Client: The target is a DUF433 domain-containing protein from Halobacteria: MSNTVEIVETPDVLHGQPRIEGTRLGVFMLGEMIRRGEWTAEEVIDEWDELTREHVEAVLEYYDGHPEEMEDHRRERNALLQEIDEREGNADRKQQDRSASNA

The starting nanobody, numbered sequentially, is: QVQLVEYGGGSVQAGGYLRLSCVASGSTDSIIPMGWYRQAPGKERELVASITQKGRTKYADSVKGRFTISRDNAKNTVYLQMNSLKPEDTAVYYCAAKDIDLFGIRYWGQGTQVTVSS

Structure prediction before any mutation:
């Protein structure tokens, strides 16, 4: 018998981002892969050792139910990517990440 | 910050083999999974193989049975053994990893050229 899948926020883990309880796998990262990166649930499950279908279902329920929070995280990620590209002088990284998010 | 550096590219005849390695350095505690992608001229970058922290693998259909991905977690290194190489495998090969602590930002190496002659 396994525990129910829960989405939790803990300040010390992922800076308080929503995540699957017992993992460091965040709702925003996984949700972006499936909803905006065109990944199937099966492909995402194959990407990490800890994931089950039930985990993905819980992630998507939270992601879809909190669109403003997800948009805030998206802005934060994009600002970080821009800062990294400017520091390294690599404009191509920004476009490549969009292709990788398509994955 | 994390840096990925690829090694082992080169030119070989069809039917030959190469072994690529990718060394991750810097703050590597949160970068998983790792994988290899390739990009031929005029084509989009595509997944070749990936490997999880515990060693579970997946491969593109076009390389199954010919390529083997492996990792050495102590050295933060991922390898790609490429056997039975074909001219169609000619591409720049990139190592990639995601940083799960930073919203899943994907890091790429600079790439290593693999050229397979007929």
């Amino acid at each position: 018998m396994s525990n129910t899948v829960e989405i939790v926020e803990t300040p010390d883990v992922l800076h308080g981002q929503p995540r699957i309880e017992g993992t460091r796998l965040g709702v925003f990262m996984l949700g972006e892969m499936i909803r905006r990166g065109e990944w199937t649930a099966e492909e995402v499950i194959d990407e990490w050792d800890e994931l089950t279908r039930e985990h993905v279902e819980a992630v998507l329920e939270y992601y879809d139910g909190h669109p403003e929070e997800m948009e805030d995280h998206r802005r934060e990620r994009n600002a970080l990517l821009q800062e990294i590209d400017e520091r390294e002088g690599n404009a191509d990284r920004k476009q490549q990440d969009r292709s990788a998010s398509n994955a | 910050q994390v840096q990925l550096v690829e090694y082992g590219g080169g030119s070989v005849q069809a039917g030959g083999y190469l072994r690529l390695s990718c060394v991750a350095s810097g703050s590597t505690d949160s970068i998983i999974p790792m994988g290899w992608y390739r990009q031929a001229p005029g084509k989009e970058r595509e997944l070749v193989a990936s490997i999880t922290q515990k060693g579970r693998t997946k491969y593109a259909d076009s390389v199954k049975g010919r390529f083997t991905i492996s990792r050495d977690n102590a050295k933060n290194t991922v390898y790609l053994q490429m056997n039975s190489l074909k001219p169609e495998d000619t591409a720049v090969y990139y190592c990639a990893a995601k940083d799960i602590d930073l919203f899943g930002i994907r890091y790429w190496g600079q790439g290593t050229q693999v050229t397979v002659s007929s």

Consultant: All the structures and binding effects we discuss are computed, not measured.

Client: What do L102->G and F103->Y do in the binder's CDR3?

Consultant: This variant comes out ahead in the prediction and becomes the working design. Y103 keeps phenylalanine's contacts with target Q17, F28, H73, E76 and R77, and adds a hydrogen bond to E76, plausibly through its hydroxyl. G102 gives up leucine's contact with target L80. The pose also shifts, so neither mutation can take the credit alone.

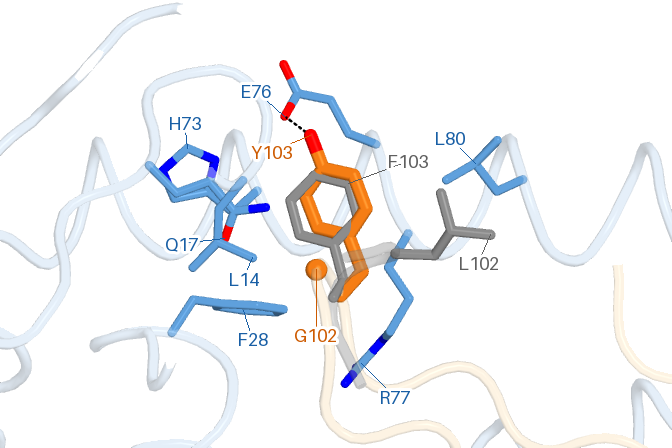
L102->G and F103->Y near target F28, E76 and L80, with old side chains gray, new ones orange and target residues blue. Only one of the repeated predictions is pictured each time, with dashes for its possible hydrogen bonds; the text follows the consensus of the predictions, so the two can differ.

Client: What about Y103->N with R106->L, also in CDR3?

Consultant: The pair badly underperforms in silico, with no reliable placement on the target. R106 only grazes the target in the working design, whereas Y103 is well engaged, so losing the ring is the likelier cause.

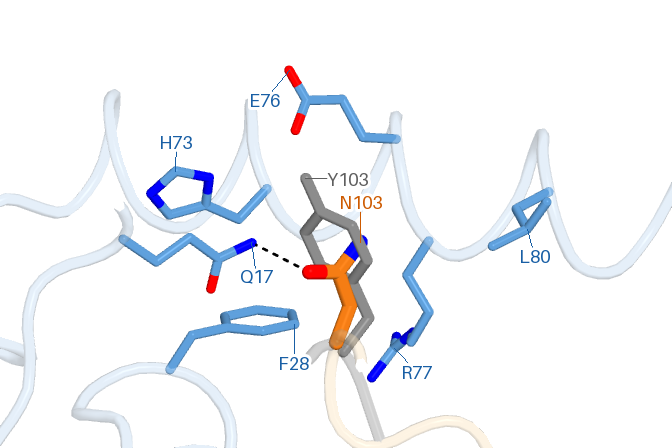
Y103->N among target F28, H73, E76 and R77.

Client: And I105->E with R106->Y?

Consultant: The modelled interface deteriorates. Y106 gains a hydrogen bond to target E38, and E105 reaches R77 while keeping isoleucine's neighbors, L80 and L81. A charge against those target leucines may be costly, though the mutations aren't separated.

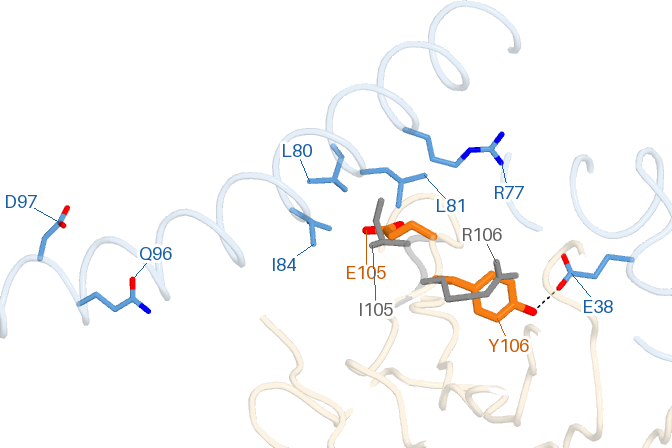
I105->E and R106->Y near target E38, R77, L80 and L81.

Client: How does I105->P fare alone?

Consultant: It is predicted to be strongly deleterious, and no dependable pose emerges. Isoleucine rests against target L80 and L81. Proline shortens that hydrophobic reach and constrains the backbone, and either could disrupt CDR3.

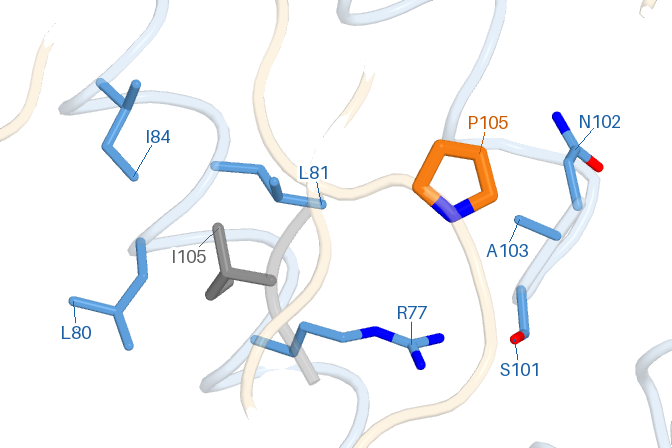
I105->P laid onto the working design's pose, near target L80 and L81.

Client: Next, I100->L and Y107->N, toward either end of CDR3?

Consultant: They come out behind in the prediction. L100 keeps isoleucine's contact with target M29 but loses W48, while N107 lets go of target I84. The salt bridge from binder D101 to target R24 disappears too, suggesting a wider disturbance of the loop.

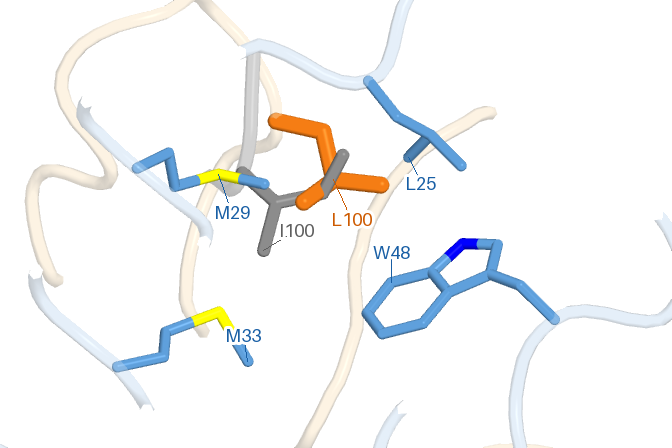
I100->L beside target M29 and W48.

Client: What happens with G102->M and Y103->W?

Consultant: The modelled interface deteriorates sharply, and the pose moves. Where glycine hardly meets the target, M102 lies against L14, H15 and Q17. W103 gains target L80 but loses Q17 and the E76 hydrogen bond. The combined bulk may push the loop out of position.

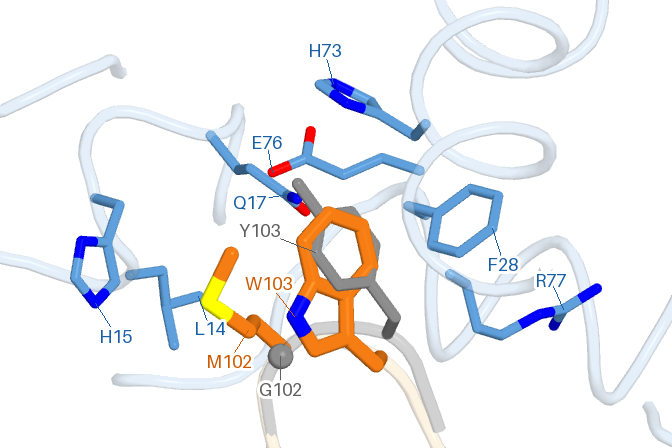
G102->M and Y103->W near target L14, Q17, F28 and E76.

Client: And Y103->H by itself?

Consultant: It underperforms in silico. Histidine contacts target H15, E76 and L80, but abandons Q17, F28, H73 and R77, along with the hydrogen bond. A smaller, more polar ring apparently cannot fill tyrosine's site.

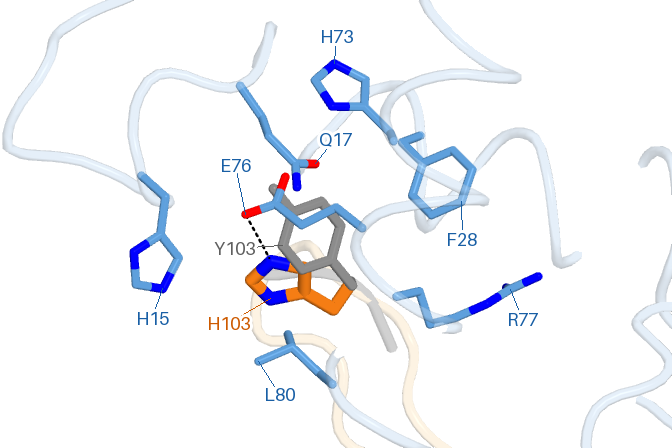
Y103->H among target H15, F28, E76 and L80.

Client: In CDR2, what does R56->Q do?

Consultant: That mutation is predicted to be deleterious. Arginine lies against target E43, while glutamine only brushes D46 and D49, and binder T52 loses contact with target E47. This acidic surface probably favors a long, positively charged side chain.

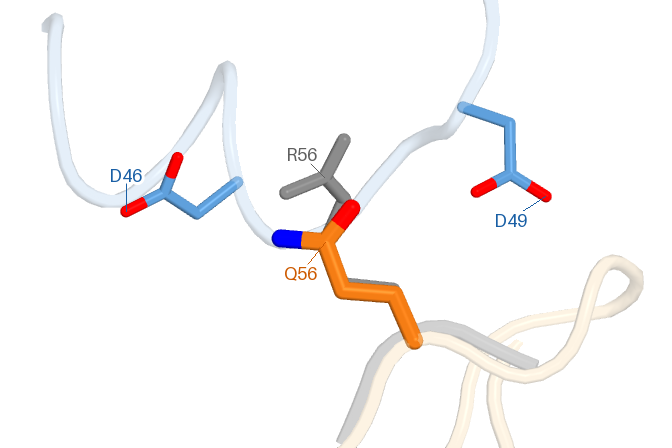
R56->Q near target D46 and D49, with the old binder laid onto the new pose.

Client: Back in CDR3, how about G102->A with I105->T?

Consultant: The variant comes out far behind in the prediction. T105 keeps target L81 but loses L80, which A102 only skims. Reduced hydrophobic cover could be responsible, as could the loss of glycine's backbone freedom.

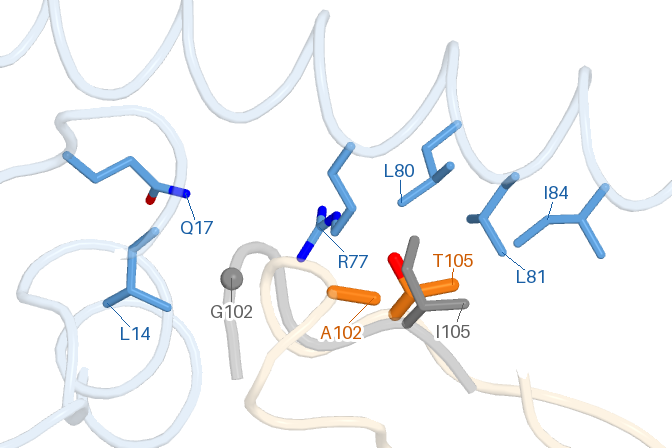
G102->A and I105->T near target Q17, L80 and L81.

Client: What of D101->S with Y103->E?

Consultant: Together they are predicted to be highly deleterious, leaving the binder's position uncertain. Serine removes the charge that pairs with target R24, and glutamate replaces the ring beside target F28 with an acid. Either loss could matter.

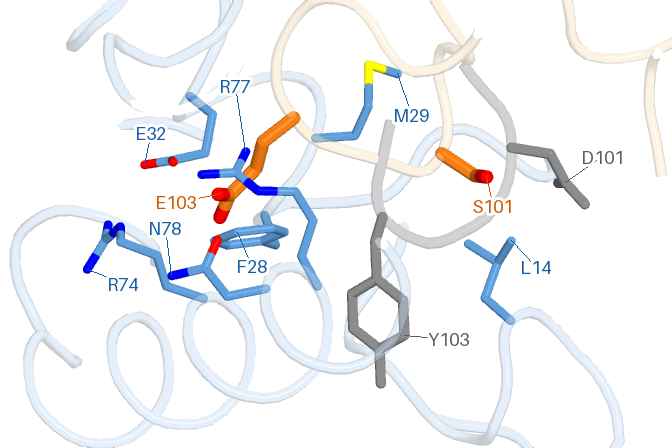
D101->S and Y103->E laid onto the working design's pose, near target F28, M29 and R77.

Client: And Y103->E paired with G102->V?

Consultant: This also underperforms severely in silico, without a trustworthy pose. Binder D101 is retained here, which points toward the shared loss of tyrosine, although a branched valine could independently strain a loop shaped around glycine.

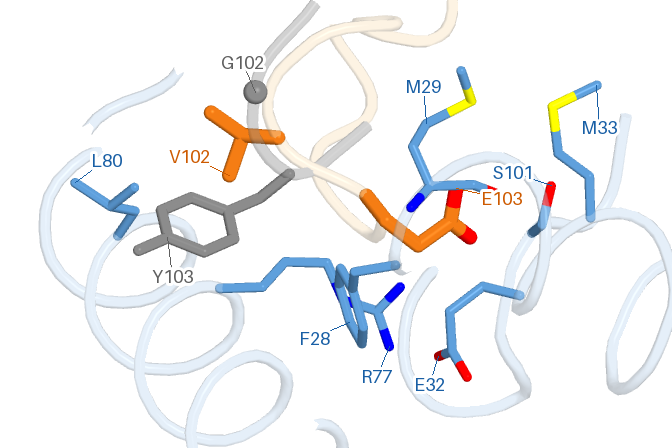
G102->V and Y103->E laid onto the working design's pose, near target F28, R77 and L80.

Client: What does reversing a charge with R106->E do?

Consultant: It is predicted to be roughly neutral, so the working design stays. Arginine makes only glancing contact with target L81, S101 and N102. Glutamate sits near the like-charged target E38 without evident cost, suggesting a tolerant position.

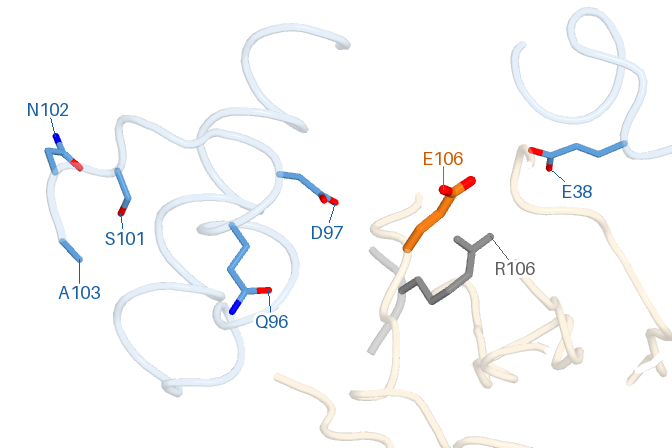
R106->E near target E38, S101 and N102.

Client: And its neighbor, Y107->S?

Consultant: The modelled interface deteriorates. Tyrosine leans on target I84, while serine finds no lasting partner. Binder Y103 also loses target Q17, as in the variant containing Y107->N, so the ring at 107 may help position the loop.

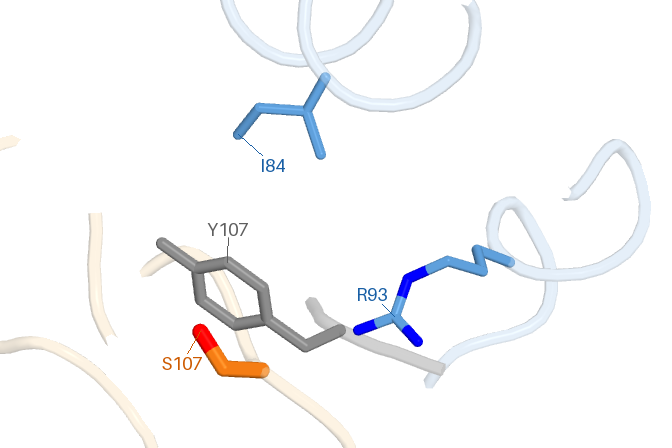
Y107->S near target I84 and R93.

Client: How does I100->T fare?

Consultant: It outperforms in silico and is carried forward into the working design. Threonine keeps isoleucine's contacts with target M29 and W48, and the backbone of binder framework residue G109 gains a hydrogen bond to target R93. A smaller branched side chain may let the loop settle differently, but the local contacts don't explain the gain.

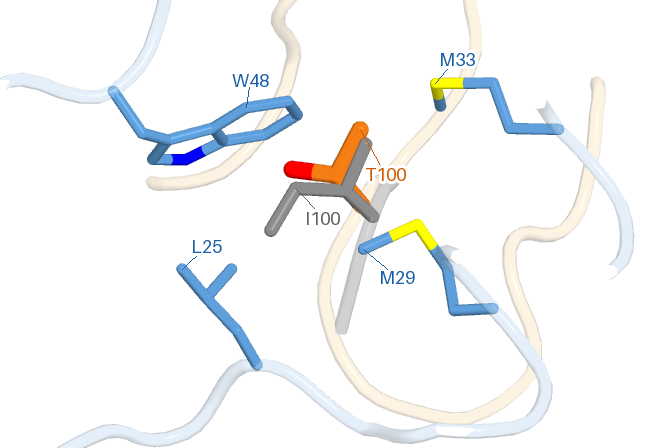
I100->T beside target M29 and W48.

Client: On that background, what about R56->K in CDR2 with K98->N in CDR3?

Consultant: The pair comes out well behind in the prediction. In the updated working design, R56 forms a salt bridge with target E47, and K98 with E38. Both vanish: K56 merely grazes target D46, and N98 W39. Lysine keeps the charge at 56 without reproducing arginine's pairing, though the blame can't be divided.

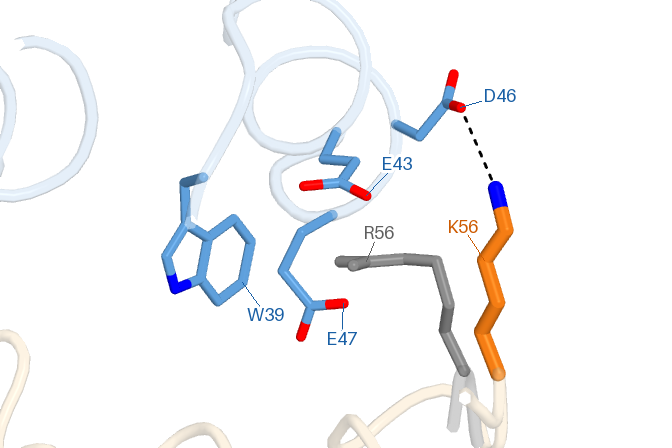
R56->K near target E43, D46 and E47.

Client: And T52->K in CDR2 with K98->Q?

Consultant: The modelled interface deteriorates greatly, with a shifted pose. T52 sits against target W39 and hydrogen-bonds to E47; lysine loses both interactions, though it touches D46 and E47. Q98 trades the salt bridge with target E38 for contact with M33, and binder K54 loses its hydrogen bonds to target D46 and E47.

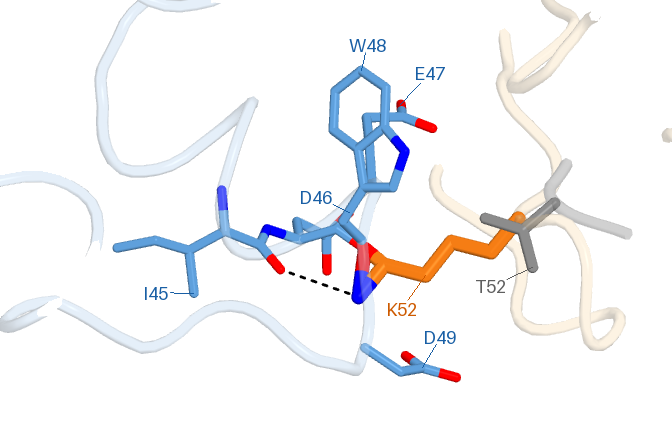
T52->K near target D46 and E47, with the old binder laid onto the new pose.

Client: What does T52->K do alone?

Consultant: It falls far behind in the prediction even with K98 intact. Lysine contacts target W39 and E43 but loses E47, as does binder K54. A new salt bridge from binder R56 to target D46 doesn't compensate. Despite the acidic surroundings, this spot seems to need a short side chain.

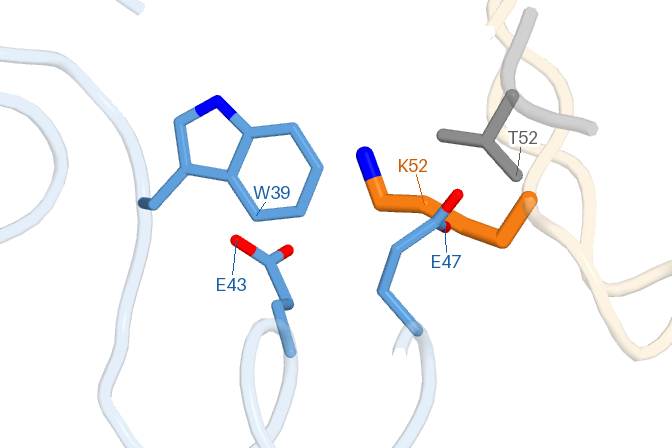
T52->K beside target W39, E43 and E47.

Client: How about K58->Y in CDR2 with Y107->A?

Consultant: The variant underperforms heavily in silico and has no convincing pose. K58 forms a salt bridge with target E43 and a hydrogen bond to the E38 backbone. Tyrosine removes that charge, while alanine removes a ring that now only brushes target I84. Both may contribute.

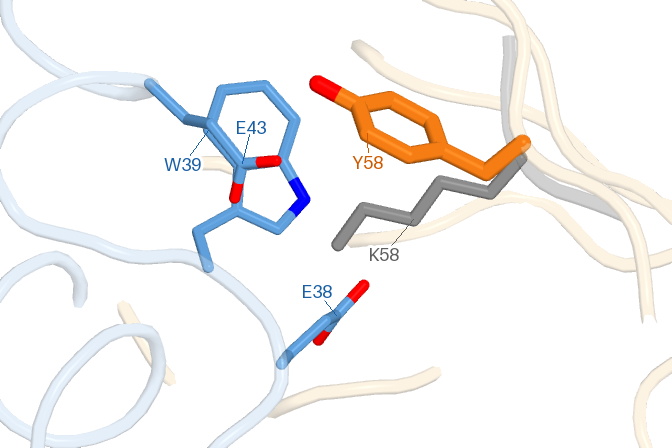
K58->Y laid onto the working design's pose, near target E38, W39 and E43.

Client: Which design is best overall?

Consultant: The one carrying I100->T, L102->G and F103->Y. It comes out far ahead of the start in the prediction, with moderate confidence in its modelled interface. Its sequence is: QVQLVEYGGGSVQAGGYLRLSCVASGSTDSIIPMGWYRQAPGKERELVASITQKGRTKYADSVKGRFTISRDNAKNTVYLQMNSLKPEDTAVYYCAAKDTDGYGIRYWGQGTQVTVSS

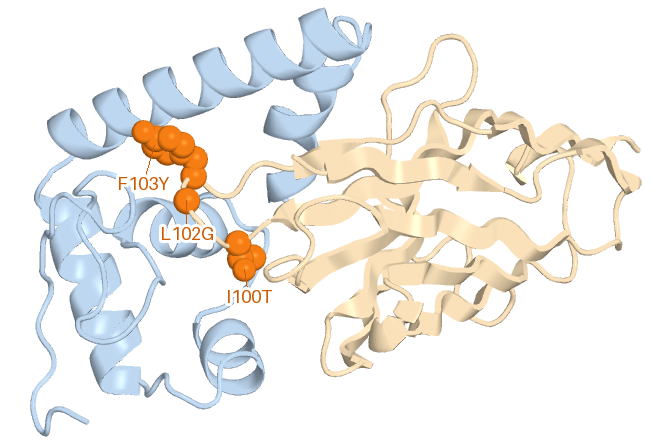
The final complex, with the target pale blue, the binder pale orange and the side chains at 100, 102 and 103 marked as orange spheres.

Client: So what does this target want from a binder?

Consultant: The predictions favor tyrosine at binder position 103, nestled among target F28, H73 and R77 and hydrogen-bonded to E76, with glycine beside it at 102. They favor hydrophobic isoleucine at 105 against target L80 and L81, compact threonine at 100 against M29 and W48, and a retained tyrosine at 107 near I84.

Charge pairing carries much of the remaining modelled interface: binder K54 with target D49, R56 with E47, K58 with E43, K98 with E38, and D101 with R24. Of these, only R56 is probed alone. Binder position 52 is best kept short and able to hydrogen-bond to target E47, while 106 appears tolerant.

The predictions argue against proline at 105, lysine at 52, glutamine at 56, and shrinking the rings at 103 or 107. Enlarging 102 or removing those paired charges also looks unfavorable, though that evidence comes mostly from combined mutations.